# Antibody Fv mutations against serine acetyltransferase

The target is bacterial serine acetyltransferase.

Target sequence (residues cited without a prefix): MISKLLSLYYHRYSRKYLIELEPETRIGAGIHFPHNGPIVINPKTKIGENCIIHPCVLLGGDRKTGAPVIGNNVFIGHGCKLIGKVVIGDYVFIAPGAIVTKDVYSDYIIGAGINNIIRTTGGRQEVERYSIKL

Starting Fv (heavy chain H: and light chain L:, each numbered sequentially): VH: QVQLKESGPGLVAPSQSLSITCTVSGLSLSDASVNWVRQPPGKGLEWLGMIWRDGNTLYNSTLKSRLSISKDNSKSQIFLKMNSLQTIDDARYYCVRDKRIGLYFEYWGQGTLVTVSA VL: QAVVTQESALTTSPGETVTLTCRSSTGAVTNSHFANWVQEKPDHLFTGLIGATDDRLPGVPARFSGSLIGDKAALTITGAQTEDEAIYFCALRYGEENVFGGGTKLTVL

Computed backbone of the complex, before any changes:
Amino acid sequence: MISKLLSLYYHRYSRKYLIELEPETRIGAGIHFPHNGPIVINPKTKIGENCIIHPCVLLGGDRKTGAPVIGNNVFIGHGCKLIGKVVIGDYVFIAPGAIVTKDVYSDYIIGAGINNIIRTTGGRQEVERYSIKL
Amino acid sequence: QVQLKESGPGLVAPSQSLSITCTVSGLSLSDASVNWVRQPPGKGLEWLGMIWRDGNTLYNSTLKSRLSISKDNSKSQIFLKMNSLQTIDDARYYCVRDKRIGLYFEYWGQGTLVTVSA
Amino acid sequence: QAVVTQESALTTSPGETVTLTCRSSTGAVTNSHFANWVQEKPDHLFTGLIGATDDRLPGVPARFSGSLIGDKAALTITGAQTEDEAIYFCALRYGEENVFGGGTKLTVL
């Protein structure tokens, strides 16, 4: 019964957020927006599968370098700003308040502040704590 | 200038193990992610796996039980080991540098031919 | 495991525009598949052309472009040249794994 309720919640949020995005933006399957709120995504952004994006997030482009390229299973915390053509690996955990302007390898944990690498491993475990099981 | 060169045994008997070394020049391996890809004779490409700059590895799930990828940063070398070879493993084996974290197949080595026969 | 399908062969002429396609057995190809295009020339010479759907790699001529067309990834050569005669492979990412297509032999006559 709990998994059925979570599935309905996930489906509702997924459809709501897909409707509100720019038409040209392509987002991987299984993206999860846990809360309603301002999320600004440059239409040239590429986002992989099963990402979790909290409110007050900016995925901002730069005319000179392009827009973010985000891998699979990335957690983007509240108030994060990813700016320019930054490449984010799989299973990256980006803590609330992070500003990211440089590439981040898979399994990294990024802390609040500018390009603040907390750990180079353990991102998968952190991201999986927030994943919705359907 | 980044260069990759594969070195392998050439001939391998069935059921034996394969070891291939990829030697990288023009780039520190602490800054590189590298894929392994093979091409059987007259056929397409098959991705085998990769090793990230921090040593973390990913494998083709159909081959994972037989594969091991490792590296030695001080020697600028990446190693592919494959166990229990059969004739279906005949191929030219390539190491491929990934400029970004698994999203680009940028620089290719020349490959090394491996033939499985008695 | 997913199957990636490409045309086995295509023929074009110098100066023409040709498009190669890359299809996934799992459904429509999207940016989350991060399509790559790789060129193979004689003597096993492989060169990366495109990554992440439409990112042209350094040193790749501007006549090569990547895109999504309908439910497929596509490599377009605008104004094909005789030296573009080669085999072209696409790769699609599924989770943490990459799967290559069977390759398209492009003939330029």

All structures and effects on binding reported here come from computation, not experiment.

## 1. H:R100N/L:S32Y

The binder bearing H:R100N/L:S32Y is predicted to stick far less well than the starting design, which remains the template for further mutations. In the template, H:R100 in CDR-H3 packs against V87 and forms a salt bridge with D103, while L:S32 in CDR-L1 rests on G48. The candidate cannot be placed reliably on the target; lost charge and added bulk are both possible causes.

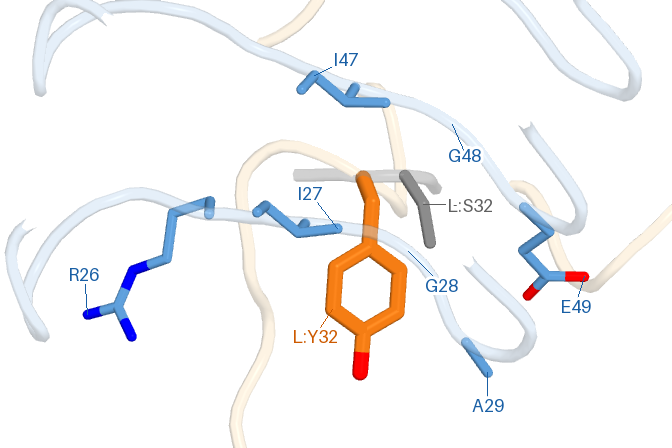
L:S32Y near I47, G48 and E49, with the old side chain gray, the new one orange and target residues blue. Here and below, any dashes link polar atoms that lie close in one sampled model; only those that persist from model to model count as bonds in the text.

## 2. H:L103F/L:N31I

With H:L103F/L:N31I, the complex is predicted to be more stable. In CDR-H3, leucine only grazes V69 and V87, whereas phenylalanine packs against both. L:I31 keeps the asparagine's contacts with R26 and K46 and adds I27. Either mutation may help by covering more nonpolar surface, and the pair becomes the template.

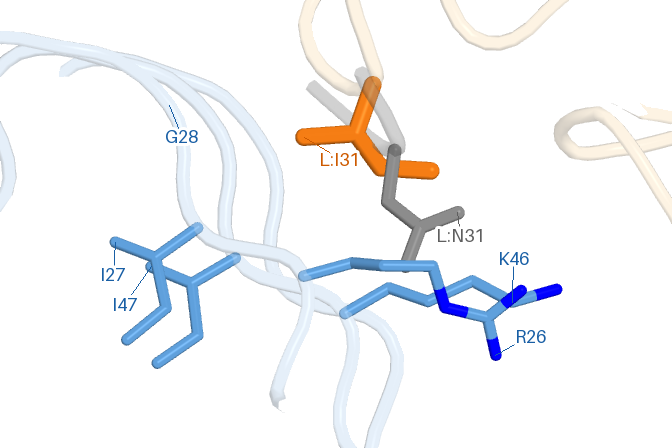
L:N31I beside R26, I27 and K46.

## 3. H:I101A

Carrying H:I101A, the binder is expected to attach more firmly. Alanine retains V87 and Y105 but gives up I88 and G89. H:F103 now reaches G89 and H:Y104 meets V87, suggesting that the smaller side chain lets CDR-H3 settle better. L:E96 also moves away from the like-charged D90. The mutation is kept.

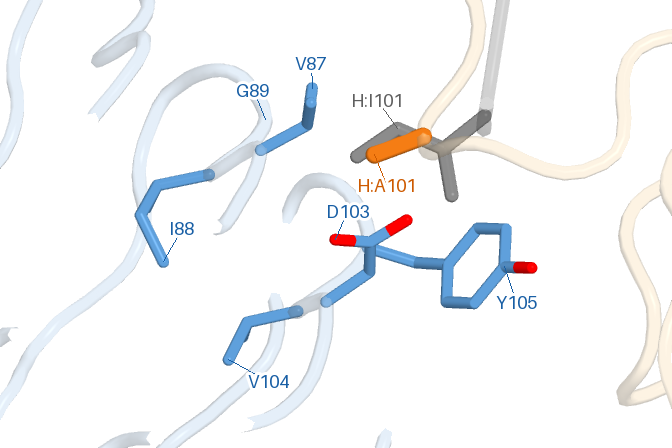
H:I101A among V87, I88, G89 and Y105.

## 4. H:A101D/L:S32D

For H:A101D/L:S32D, predicted binding worsens sharply, and no dependable complex emerges. Both aspartates may be unwelcome: one replaces the alanine against V87 and Y105, and the other a serine that touches G48 and the acidic E49 and hydrogen-bonds to N72 through backbone.

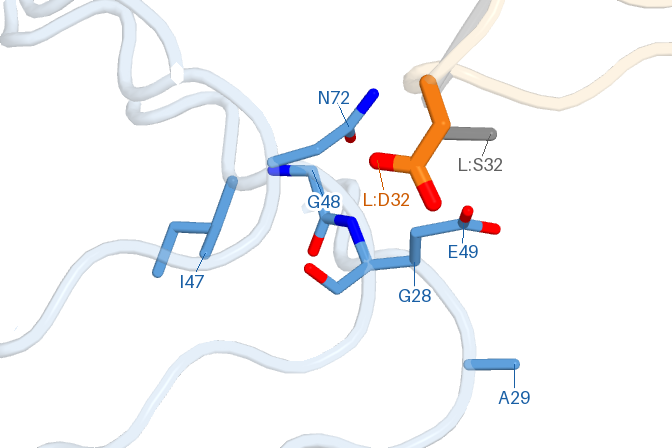
L:S32D, laid onto the template's pose, near G48, E49 and N72.

## 5. H:F103D/L:F34I

If H:F103D/L:F34I is made, binding is expected to be far poorer, with no reliable pose. The template's H:F103 covers G71, V87 and G89, and L:F34 in CDR-L1 covers G48, V69 and G71. Flat rings can lie close to glycine-rich backbone, which a carboxylate or branched side chain probably cannot match.

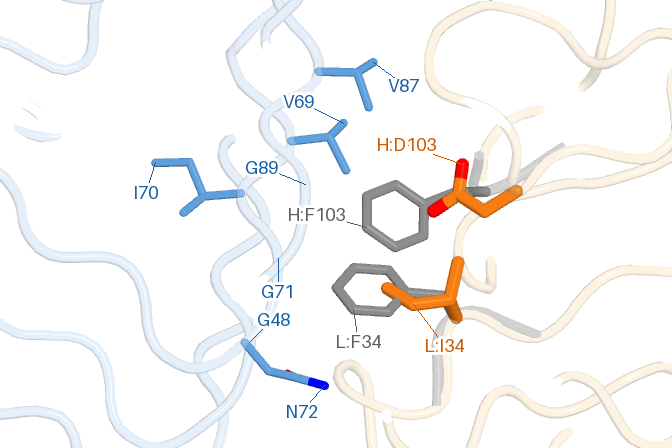
H:F103D/L:F34I, laid onto the template's pose, near G48, V69, G71, V87 and G89.

## 6. H:A101P/L:D54L

The binder bearing H:A101P/L:D54L is predicted to stick far less well, and its placement is uncertain. Leucine cannot form the salt bridges that L:D54 in CDR-L2 makes with R26 and K46. Proline may also distort CDR-H3 where it meets V87 and Y105.

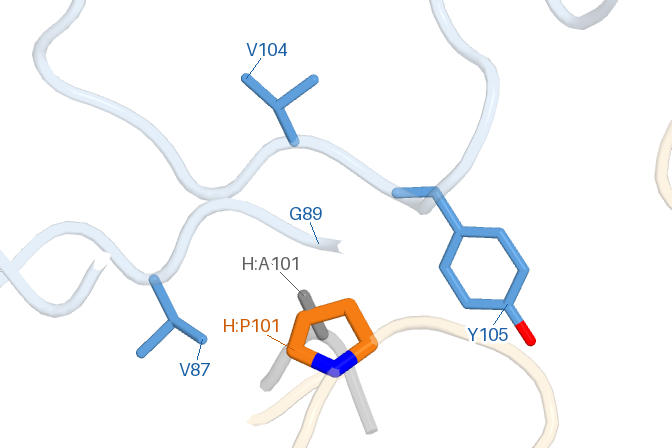
H:A101P near V87 and Y105.

## 7. H:S33Y/H:R100N

Assuming the binder acquires H:S33Y/H:R100N, the modelled complex is far less stable and has no well-defined pose. H:S33 in CDR-H1 only brushes Y105, while H:R100 pairs with D103 and hydrogen-bonds to the K85 backbone. The recurrence of H:R100N from candidate 1 casts suspicion on it, although neither candidate isolates it.

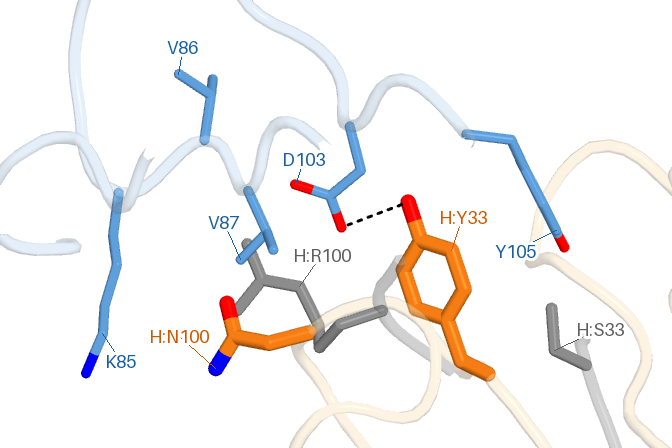
H:S33Y/H:R100N near K85, V87, D103 and Y105.

## 8. H:S33R/L:F34I

Carrying H:S33R/L:F34I, the binder is expected to attach far less firmly. As in candidate 5, removing the L:F34 ring from G48, V69 and G71 accompanies the loss of a reliable pose. A long, charged arginine near Y105 could also contribute.

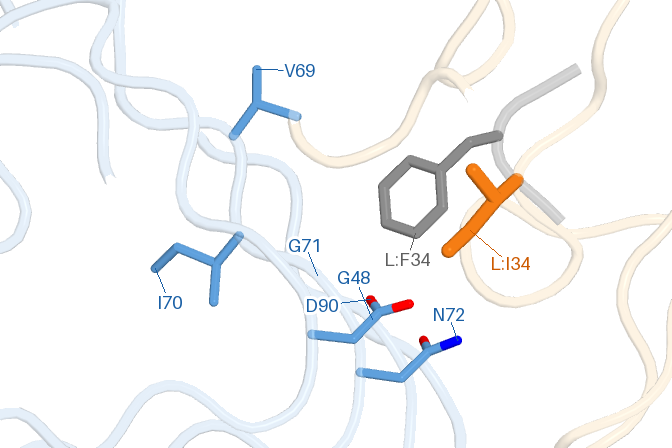
L:F34I near G48, V69 and G71.

## 9. H:F103I

With H:F103I alone, predicted binding worsens greatly. Isoleucine keeps V87 but loses G71 and G89. Hydrophobicity thus seems insufficient here, and the ring's breadth and shape probably matter.

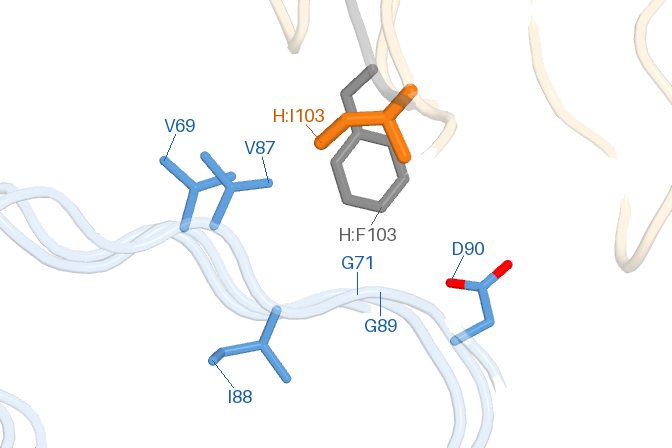
H:F103I near G71, V87 and G89.

## 10. H:R100M

If H:R100M is made, binding is expected to be poorer. Methionine touches D103 but loses the salt bridge, the hydrogen bond to the K85 backbone and the packing on V87; H:A101 also leaves Y105. Arginine's polar bonds appear to outweigh its proximity to the positive K85 side chain.

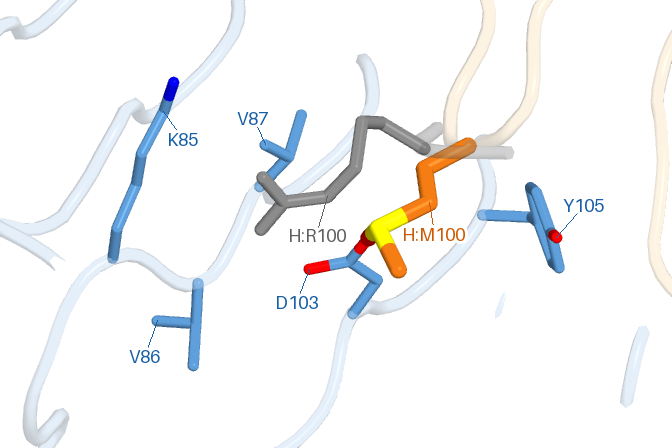
H:R100M near K85, V87 and D103.

## 11. H:W52Q/L:G95D

The binder bearing H:W52Q/L:G95D is predicted to stick better than the template, and replaces it. In CDR-H2, glutamine preserves tryptophan's packing on Y105 and S106 and adds a hydrogen bond to the S106 backbone. In CDR-L3, L:G95 grazed D90 and L:D95 only grazes Y91 and R124, but neighboring L:E96 gains packing on D90 and Y91. Either change could account for the gain.

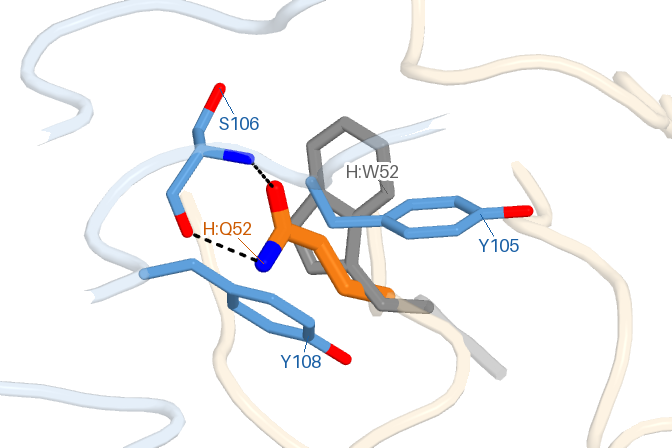
H:W52Q beside Y105 and S106.

## 12. H:A101G/L:S32G

With H:A101G/L:S32G, the complex is predicted to be far less stable. H:G101 loses V87 and scarcely reaches Y105. L:G32 keeps the backbone hydrogen bond to N72 but no longer packs on G48 or E49, and H:Q52 releases S106. New hydrogen bonds to Y108 and E49 do not appear to offset the lost packing and the flexibility glycine brings.

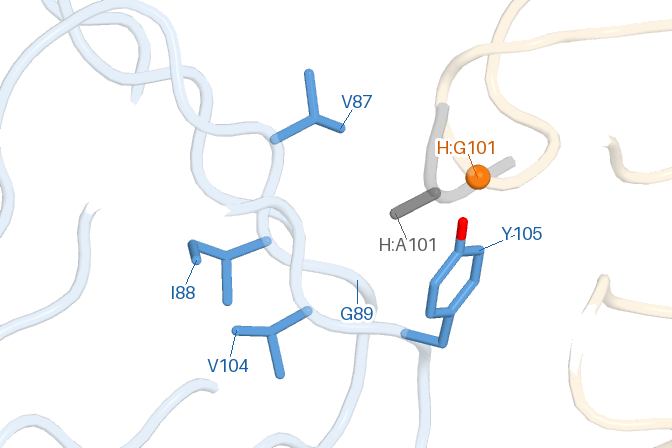
H:A101G near V87 and Y105.

## 13. H:R53V/L:E96Q

Carrying H:R53V/L:E96Q, the binder is expected to attach more firmly, and both mutations are kept. Valine packs on Y105 as arginine did. L:Q96 still lies against D90 and Y91, and exchanges the salt bridge to R124 for a hydrogen bond. Removing the negative charge next to D90 is a plausible source of the gain, though it is not tested alone.

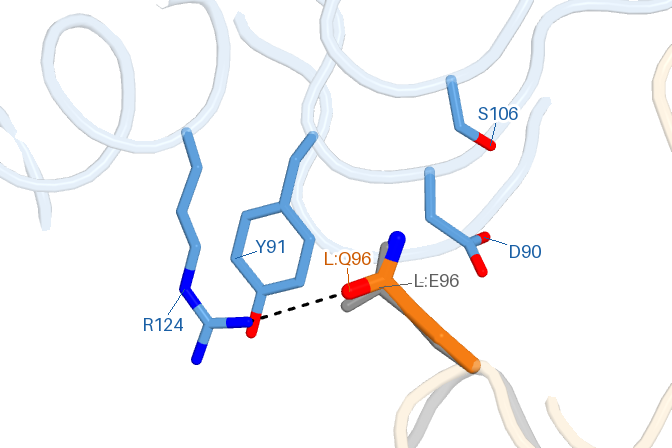
L:E96Q among D90, Y91 and R124.

## 14. H:F103I/L:Q96I

For H:F103I/L:Q96I, predicted binding worsens. H:I103 again retains only V87, while L:I96 keeps Y91 but loses D90 and the hydrogen bond to R124. New hydrogen bonds form from H:D54 to Y108 and from L:D95 to Y91. Given candidate 9, H:F103I could explain the decline by itself.

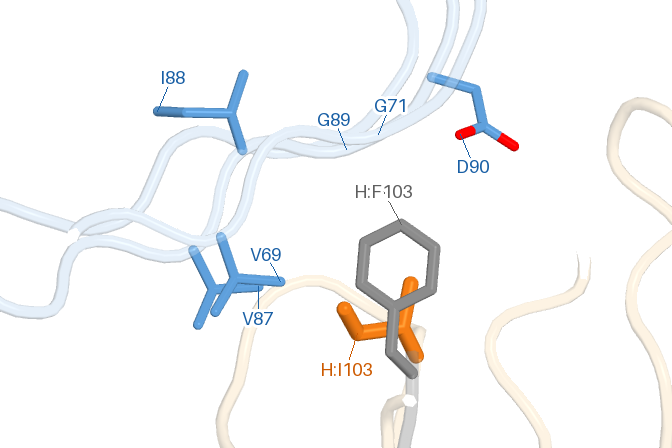
H:F103I near V69, G71, V87 and G89.

## 15. H:S33N/H:Y104G

If H:S33N/H:Y104G is made, binding is expected to be comparable, and the template stays. Asparagine packs on Y105, which serine only brushed, while glycine gives up tyrosine's contact with V87. H:F103 shifts from G71 and G89 toward V69, so the ring seems to tolerate more than one placement. Gains and losses may cancel.

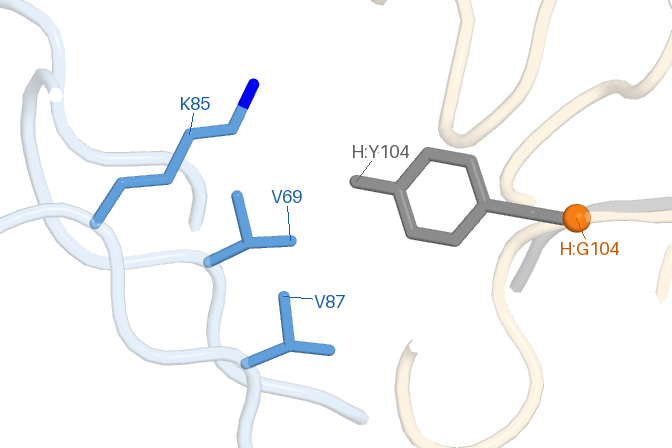
H:Y104G near V69, K85 and V87.

## 16. H:V53R/H:A101L

The binder bearing H:V53R/H:A101L is predicted to stick far less well. The restored arginine still packs on Y105. Leucine adds I88, D103 and V104 to alanine's contacts, but H:Y104 loses V87. The added contacts do not explain the decline; crowding at H:101 would be consistent with candidate 3, although H:V53R may share the cost.

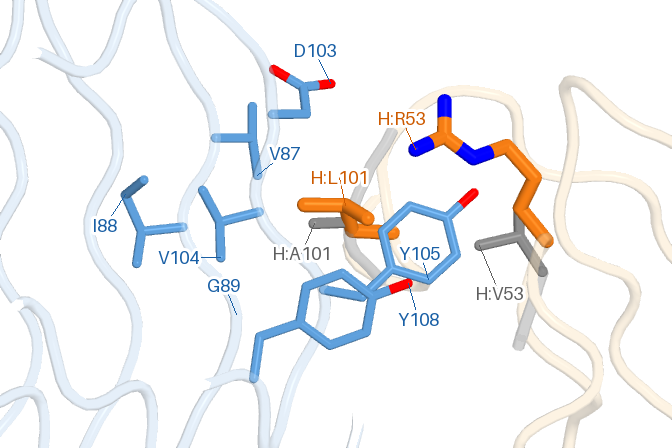
H:V53R/H:A101L near V87, I88, D103, V104 and Y105.

## Final design and target preferences

Candidate 13 is the best overall, with a confidently modelled interface and far better predicted binding than the start. It carries H:W52Q/H:R53V/H:I101A/H:L103F/L:N31I/L:G95D/L:E96Q.

Final Fv: VH: QVQLKESGPGLVAPSQSLSITCTVSGLSLSDASVNWVRQPPGKGLEWLGMIQVDGNTLYNSTLKSRLSISKDNSKSQIFLKMNSLQTIDDARYYCVRDKRAGFYFEYWGQGTLVTVSA VL: QAVVTQESALTTSPGETVTLTCRSSTGAVTISHFANWVQEKPDHLFTGLIGATDDRLPGVPARFSGSLIGDKAALTITGAQTEDEAIYFCALRYDQENVFGGGTKLTVL

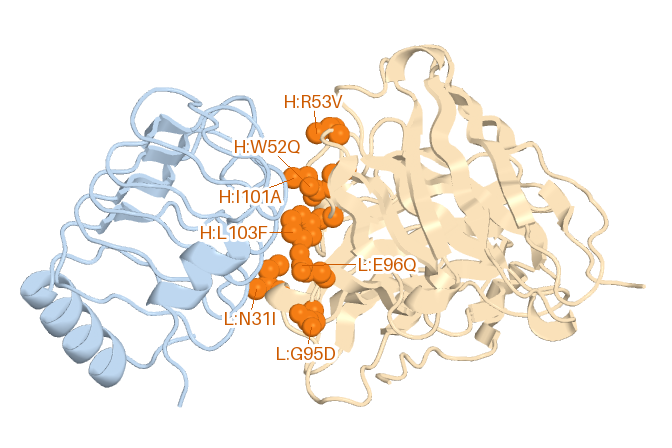
The final complex, with the target pale blue, the binder pale orange and side chains that differ from the start as orange spheres.

The predictions favor an aromatic ring at H:103 over the V69, G71, V87 and G89 surface, alanine at H:101 against V87 and Y105, and arginine at H:100 to engage D103 and the K85 backbone. Single mutations support each of these choices.

Less directly, paired mutations favor phenylalanine at L:34, serine at L:32 and nonpolar isoleucine at L:31. They also favor glutamine at H:52 for the S106 backbone, valine at H:53 against Y105, and neutral, polar glutamine at L:96 between D90 and R124. L:D54 and L:D55 complement the basic R26, K46 and K85, and L:R93 pairs with D90, though only L:D54 is varied among these.

The predictions argue against losing either phenylalanine ring or the charge at H:100. With the caveat that these changes come in pairs, they also discourage making H:101 or L:32 bulky, acidic or glycine, placing proline at H:101, and removing the acid at L:54.